# A minibinder for a Planctomycetia lipoyl-binding domain

The binder covers an exposed, largely hydrophobic β-strand and the neighbouring loops of a lipoyl-binding domain-containing protein from Planctomycetia. All structures here are predictions, and their interface scores, not measurements, decide each outcome.

Target: MTSSAFYEVRIPDFEIPAARLFLTAWLSSSGTHVESDDPLCEICAGDIVIEIMAKRNGVFYHAAVDVDDELVTGTLIGKIELESQFKR

Starting binder, 94 residues: DAVRFRRLADPAVVAEIERRLREALRGRDIAELVAALRFRADDDRLLVHFALRSPDDPDDRINVAYRGRAGDPDDFVARSIEAVETGLAILRRQ

Backbone model:
Amino acid sequence: MTSSAFYEVRIPDFEIPAARLFLTAWLSSSGTHVESDDPLCEICAGDIVIEIMAKRNGVFYHAAVDVDDELVTGTLIGKIELESQFKR
Amino acid sequence: DAVRFRRLADPAVVAEIERRLREALRGRDIAELVAALRFRADDDRLLVHFALRSPDDPDDRINVAYRGRAGDPDDFVARSIEAVETGLAILRRQ
Repeated sequence: MTSSAFYEVRIPDFEIPAARLFLTAWLSSSGTHVESDDPLCEICAGDIVIEIMAKRNGVFYHAAVDVDDELVTGTLIGKIELESQFKR
Repeated sequence: DAVRFRRLADPAVVAEIERRLREALRGRDIAELVAALRFRADDDRLLVHFALRSPDDPDDRINVAYRGRAGDPDDFVARSIEAVETGLAILRRQ
């Protein structure tokens, strides 16, 4: 039993055709424990701010995306490792 | 200048915006999808945060906000509604 379960966190389709998407803040640090409904990061689409929420409990790891990077639909923001599975 | 900063985040202006925003949400029959609504000042801007819930799956949530100047309450409300509708469209797509 060596596999870990991960929940992928990706940018949803906002359907805001004129707006470019940017990561404006990490709200949960990489390597920290998060719970469902914890905010993970902040994305802006023009004057609209969207907070991406955790949908699982576990350890959140950032993808290789930095604040101020432009994003597109489907961009991987991070993963949540479901901690209780098969590790210690 | 404290006076200038206070005018941009005047509690009376915020209260008027909140009143109009609640009326607009009810008029669009989406008020029940807004689990929480909160304001905060951010430098010279006003933010209104919305916690949105899916009517079909209580575990599906998204938070959205509109960040703007509070000089025209009607405009602020209209843009805030756009943010809510964006969040709801994302939830419907999931």

The binder's third strand pairs with the target strand Ile48–Met53, while its third helix lies over target Ile48 and the Pro12–Ile16 loop. Target Asp37, Asp47 and Lys55 line the rim. Edited positions always belong to the binder, and each mutant is made from the running best and compared with it.

## The third helix and the paired strand

The first mutant combines Asp60→Asn, at a loop residue salt-bridged to target Lys55, with Ile90→Ala, where the helix rests on target Pro12 and Phe14. It is superior by the score and becomes the running best. Asn60 hydrogen-bonds to Lys55, Ala90 keeps its partners, and binder Ala89 now reaches target Phe14 and Glu15. The helix may settle closer, though either edit could be responsible.

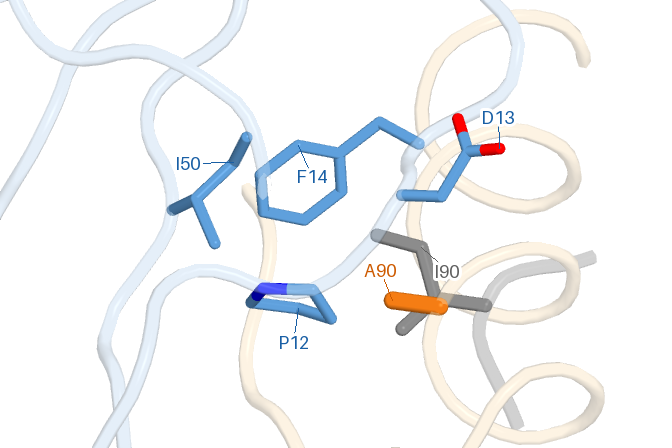
Ile90→Ala beside target Pro12, Phe14 and Ile50, with the old side chain gray, the new one orange and target residues blue. Only one of the repeated predictions is pictured each time, with dashes for its possible hydrogen bonds; only those that persist from model to model count as bonds in the text.

Next come Ile62→Ala, Arg67→Trp and Ala83→Val. Ile62 lies against target Phe14 and Ile50, Arg67 pairs its backbone with target Asp47, and Ala83 meets target Ile48. Predicted binding is far weaker, with no reliable placement of the binder. Lost hydrophobic contact at 62 and crowding at 83 are both plausible causes.

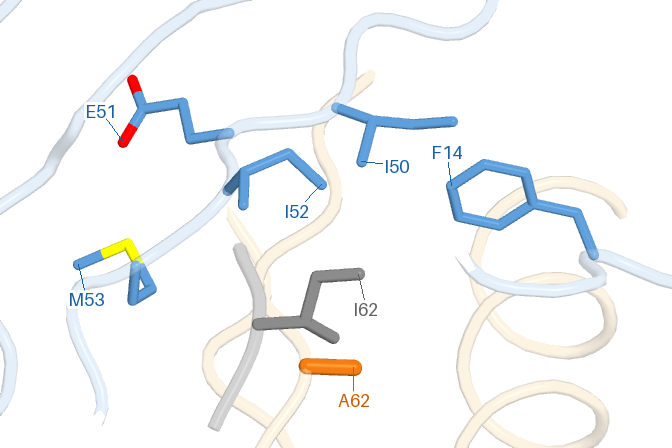
Ile62→Ala, overlaid on the earlier pose, near target Phe14, Ile50 and Ile52.

Ala65→Leu alters a strand residue backbone-bonded to target Val49. It comes with Ala90→Leu, over target Pro12 and Phe14, and Arg93→Glu, which replaces a salt-bridge partner of target Glu15. The mutant scores far below the running best, and its pose is uncertain. Glu93 would face an acidic loop, so repulsion may contribute.

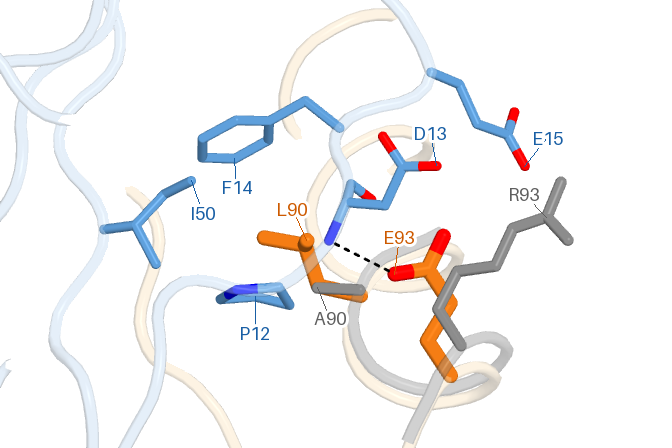
Ala90→Leu and Arg93→Glu with target Pro12, Asp13, Phe14 and Glu15.

Asp59→Trp changes a loop residue that only grazes target Ser36 and Lys55, and Ala83→Leu enlarges the contact with target Ile48. The pair is predicted to be severely damaging. No dependable complex emerges; the helix may lack room for leucine, but the tryptophan cannot be excluded.

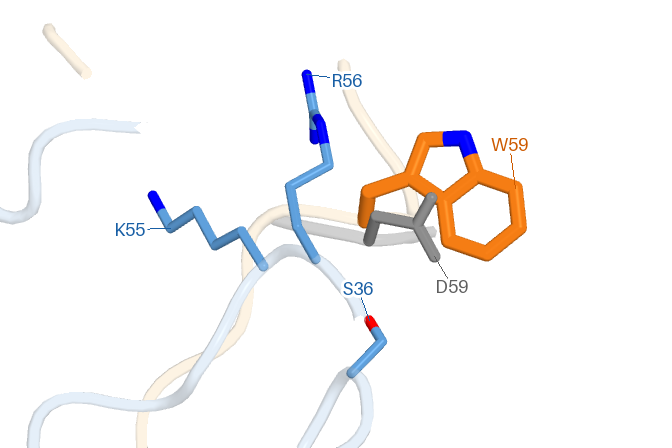
Asp59→Trp, overlaid on the earlier pose, near target Ser36, Lys55 and Arg56.

Tyr66→Phe removes the hydroxyl from a residue lying on target Asp47, alongside Ala83→Val at target Ile48 and Ala90→Gln at target Pro12 and Phe14. This mutant is far inferior by the score and cannot be docked with confidence. Enlarging Ala83 is again a suspect, though not an isolated one.

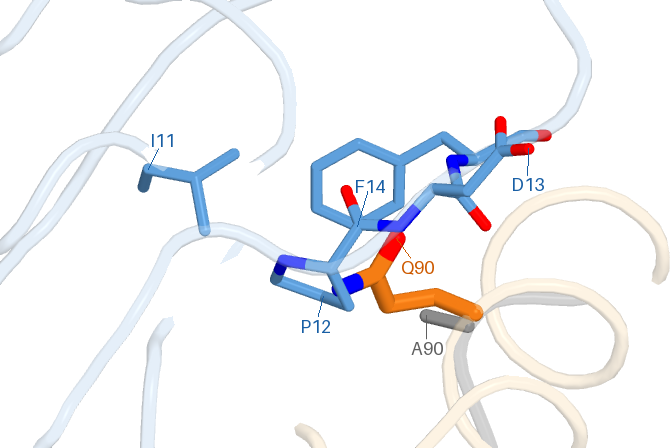
Ala90→Gln, overlaid on the earlier pose, beside target Ile11 through Phe14.

On the strand, Arg61→Tyr gives up a salt bridge to target Asp37, and Ala65→Ile adds bulk opposite target Val49. Predicted binding is weaker, and the binder's position is unresolved. Isoleucine normally suits a strand, so any penalty from it would more likely concern local fit.

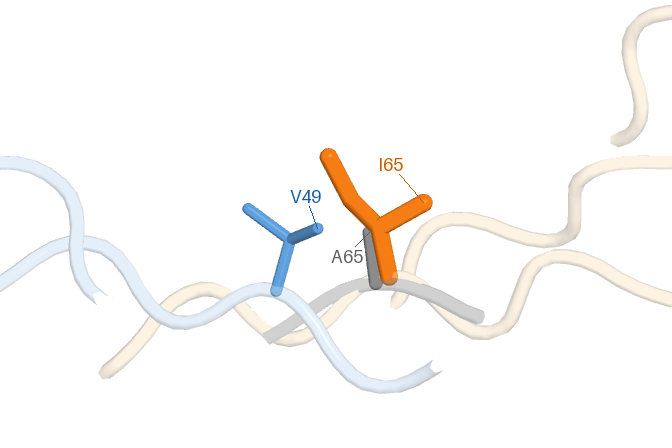
Ala65→Ile opposite target Val49.

## The scaffold and the hydrophobic patch

Val3→Ala in the first helix and Ala41→Lys in the first strand change residues with no persistent target contact. The mutant scores above the running best, and both edits are kept. Neither new residue engages the target, although binder Arg92 takes over the salt bridge to target Glu15 from Arg93. The contacts offer no direct explanation for the gain.

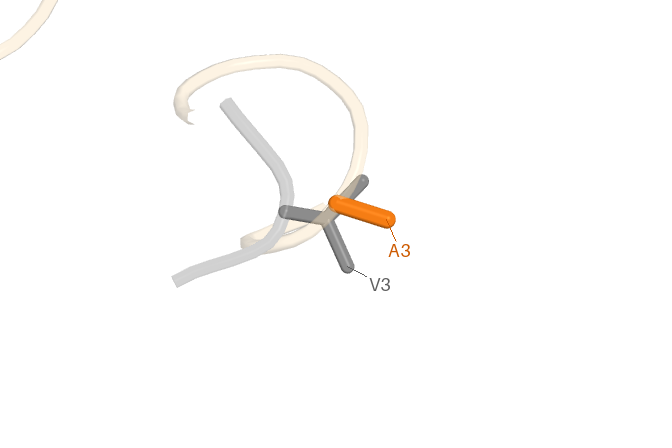
Val3→Ala, with no target residue close enough to draw.

Ala65→Ser, opposite target Val49, is paired with Glu82→Phe, at a helix position that only brushes target Ile48. Together they are predicted to be advantageous and are carried forward. Ser65 preserves the backbone bond, while Phe82 lies against target Ile16 and Ile48. An aromatic ring probably suits these greasy side chains better than a carboxylate, though serine's share is unknown.

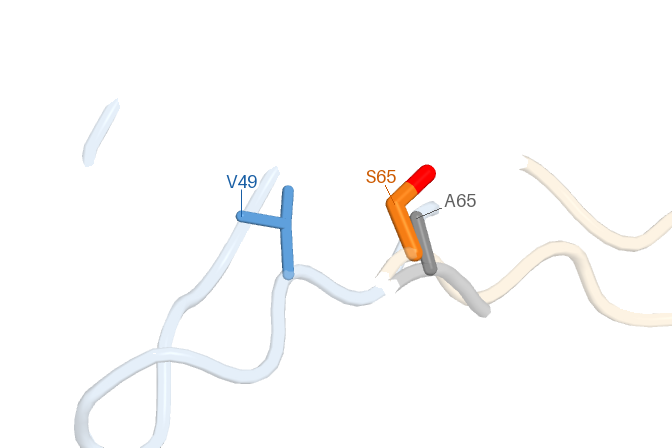
Ala65→Ser opposite target Val49.

## The helix end and the acidic loop

Ala90→Glu is a single edit over target Pro12 and Phe14. Predicted binding is stronger, making this the running best. Glu90 keeps both contacts, binder Arg93 hydrogen-bonds to the backbone of target Asp13, and binder Arg45 bridges to target Asp47, while Thr86 and Ala89 lose some contact with the target loop. A small repositioning may explain the gain; evidently a longer side chain can fit here.

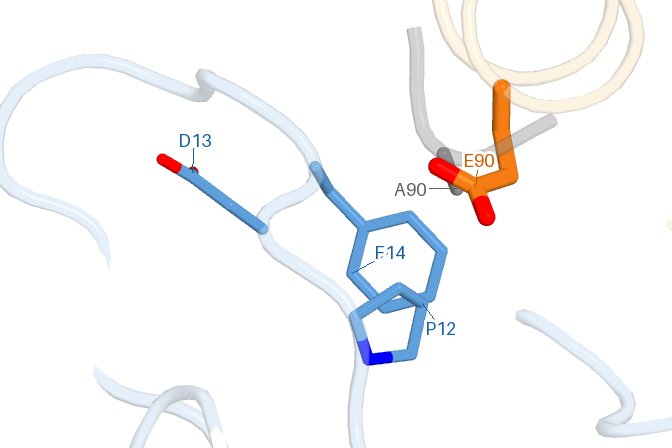
Ala90→Glu beside target Pro12, Asp13 and Phe14.

Glu90→Ala reverses that edit, joined by Gly27→Glu, away from the interface, and Arg93→Asn. Arg93 has been bonding to the backbone of target Asp13 and Phe14 and salt-bridging target Glu15. The combination is superior by the score, and all three edits stay. Asn93 hydrogen-bonds to the Asp13 backbone and to Glu15, and binder Thr86 and Ala89 regain their loop contacts. Shorter side chains may let the helix nestle in, and replacing glycine may steady the second helix.

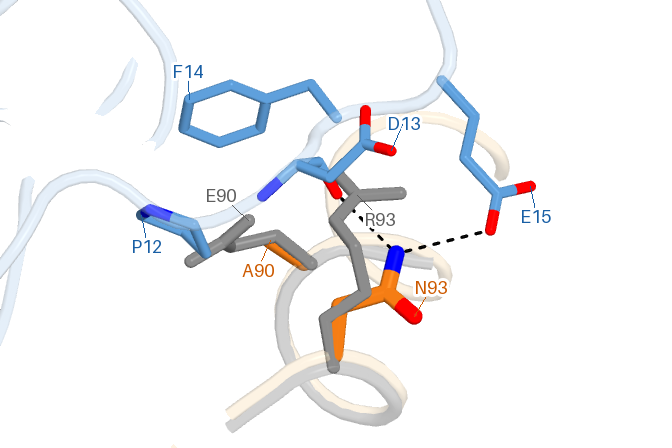
Arg93→Asn and Glu90→Ala, with the old binder overlaid on the new pose, against target Pro12 through Glu15.

## The rim and the strand's neighbours

Asp59→Glu lengthens a loop residue in marginal contact with target Ser36. The score is essentially unchanged, so the running best stands. Glu59 is just as peripheral, which probably explains the indifference.

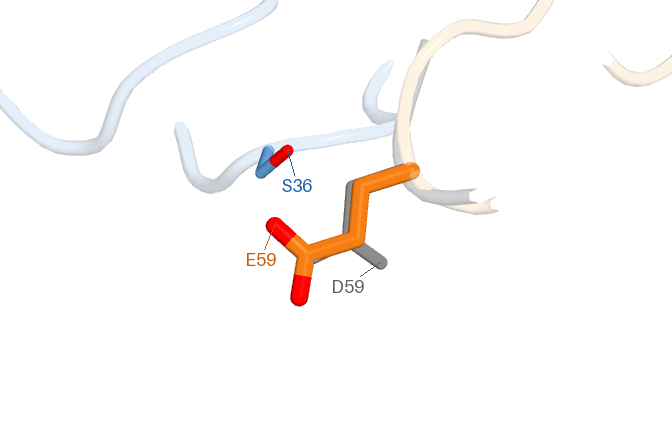
Asp59→Glu near target Ser36.

Ser65→Ala, opposite target Val49, accompanies Ala90→Val, over target Pro12 and Phe14. Predicted binding is much weaker. The strand's backbone bond survives and Val90 also reaches target Ile50, but binder Ala89 loses target Phe14. Since earlier running bests carried Ala65, suspicion falls on valine, whose branch near the backbone may prop the helix away.

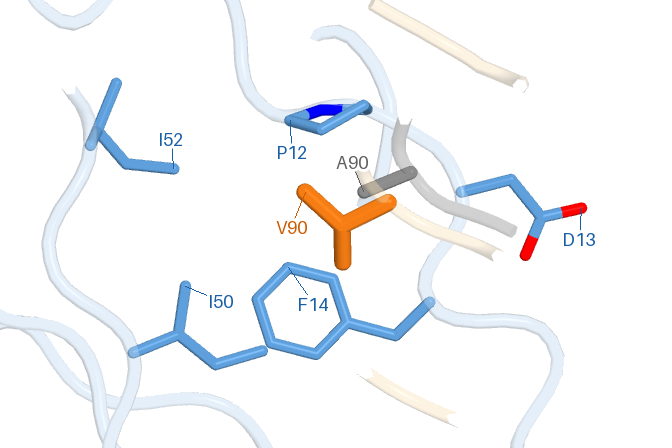
Ala90→Val among target Pro12, Phe14, Ile50 and Ile52.

Arg61→Asp reverses the charge of the residue salt-bridged to target Asp37. It is predicted to be tolerated, scoring about level, and is not adopted. Asp61 sits near that like charge but touches target Met53, and binder Asp59 hydrogen-bonds to target Ser36. Either these contacts compensate or the original bridge contributes little.

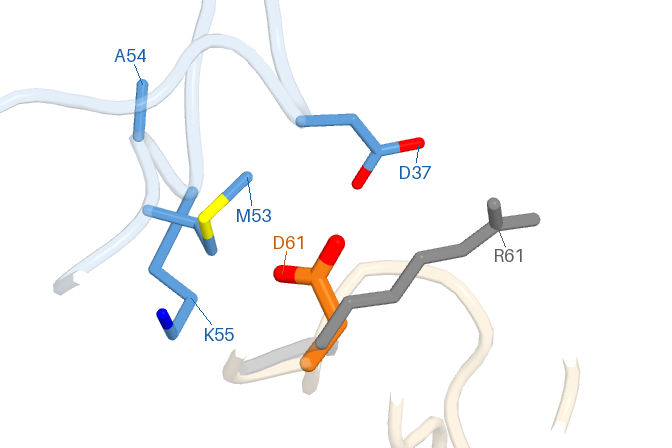
Arg61→Asp near target Asp37, Met53 and Lys55.

His49→Ile changes a second-strand residue that skims target Glu51, and Tyr66→His replaces the ring lying on target Asp47. The mutant scores far below the running best. Neither new residue holds a target contact, and binder Arg67 loses its backbone bond to Asp47. That end of the strand pairing seems to fray, despite new contacts from binder Arg79 to Asp47 and Thr86 to target Ile48.

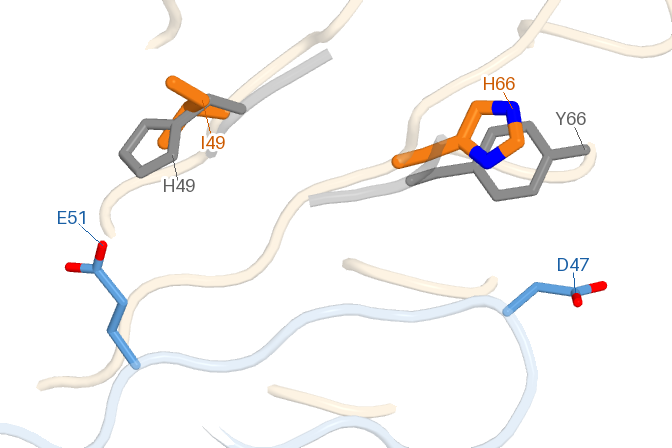
Tyr66→His and His49→Ile with target Asp47 and Glu51.

## Where strand and helix meet the target

Val64→Trp, Ala83→Leu and Asn93→Tyr enlarge residues touching, respectively, target Ile50, Ile48, and Asp13 with Glu15. The set is predicted to be heavily damaging and yields no trustworthy pose. Overfilling the interface is a likely reason, although no one edit can be blamed.

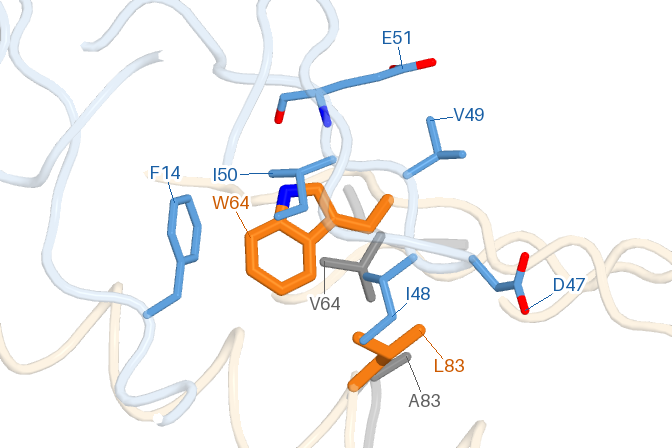
Val64→Trp and Ala83→Leu, overlaid on the earlier pose, near target Phe14, Ile48 and Ile50.

Ser65→Lys, opposite target Val49, comes with Ala83→Phe, at target Ile48. The result is far inferior by the score. Lys65 forms salt bridges with target Glu42 and Glu51, and Phe83 touches target Asp47 and Ile48. However, binder Tyr66 and Arg67 let go of Asp47, and Arg61 loses its packing against target Asp37. The ring may wedge the strand end open, outweighing the added contacts.

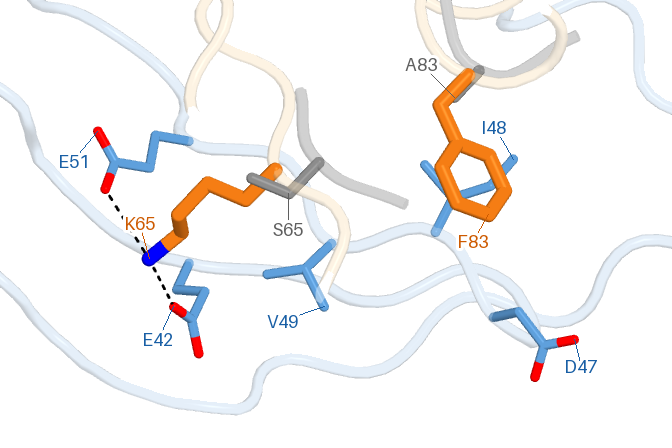
Ser65→Lys and Ala83→Phe with target Glu42, Asp47, Ile48, Val49 and Glu51.

Ala90→Ile and Asn93→Arg restore the starting residues at positions touching target Pro12 and Phe14, and Asp13 and Glu15, respectively. Predicted binding is far weaker. Arg93 salt-bridges Glu15, but binder Arg92 loses its own bridge and Ala89 leaves Phe14 and Glu15. As with valine, branching at 90 may hold the helix off the loop.

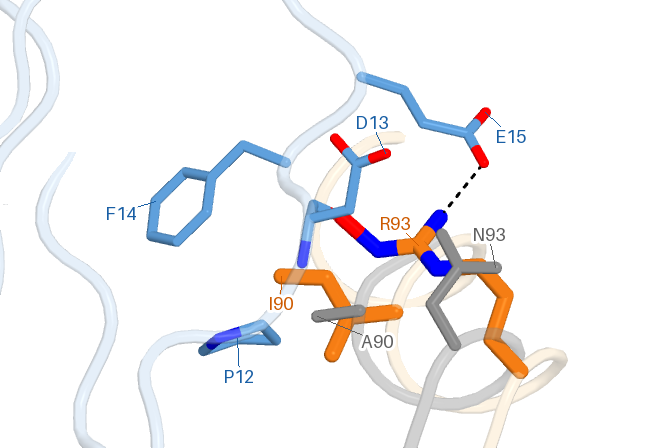
Ala90→Ile and Asn93→Arg against target Pro12 through Glu15.

## The complete interface

The overall best design carries Val3→Ala, Gly27→Glu, Ala41→Lys, Asp60→Asn, Ala65→Ser, Glu82→Phe, Ile90→Ala and Arg93→Asn. It scores far above the start, with a confidently predicted interface.

Final binder: DAARFRRLADPAVVAEIERRLREALRERDIAELVAALRFRKDDDRLLVHFALRSPDDPDNRINVSYRGRAGDPDDFVARSIFAVETGLAALRNQ

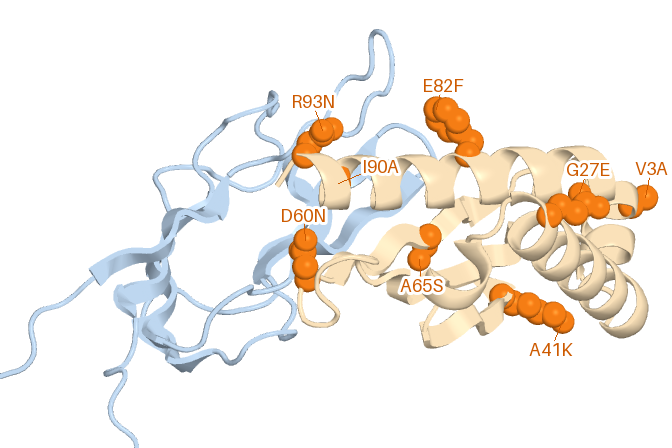
The final complex, target pale blue and binder pale orange, with side chains that differ from the start as orange spheres.

The predictions favor an intact strand pairing, with the backbones of binder residues 63, 65 and 67 bonded to target Glu51, Val49 and Asp47. Hydrophobic Ile62 and Val64 cover target Ile50, Tyr66 rests on target Asp47, and position 65 does best with a small residue such as serine.

On the helix, they favor an aromatic residue at 82 against target Ile16 and Ile48, and alanine at 83; every mutant enlarging Ala83 scores far lower, though always with other edits. Binder Thr86 and Ala89 should stay close to target Phe14. Position 90 accepts alanine or glutamate, whereas the β-branched valine and isoleucine appear unfavorable. The target's acidic loop is best met by polar Asn93, with Arg92 supplying the positive charge.

At the rim, position 59 accepts either acidic residue and the Arg61 salt bridge appears dispensable. What the predictions chiefly discourage is bulk that gains local contacts while loosening the strand pairing or lifting the helix from the target loop.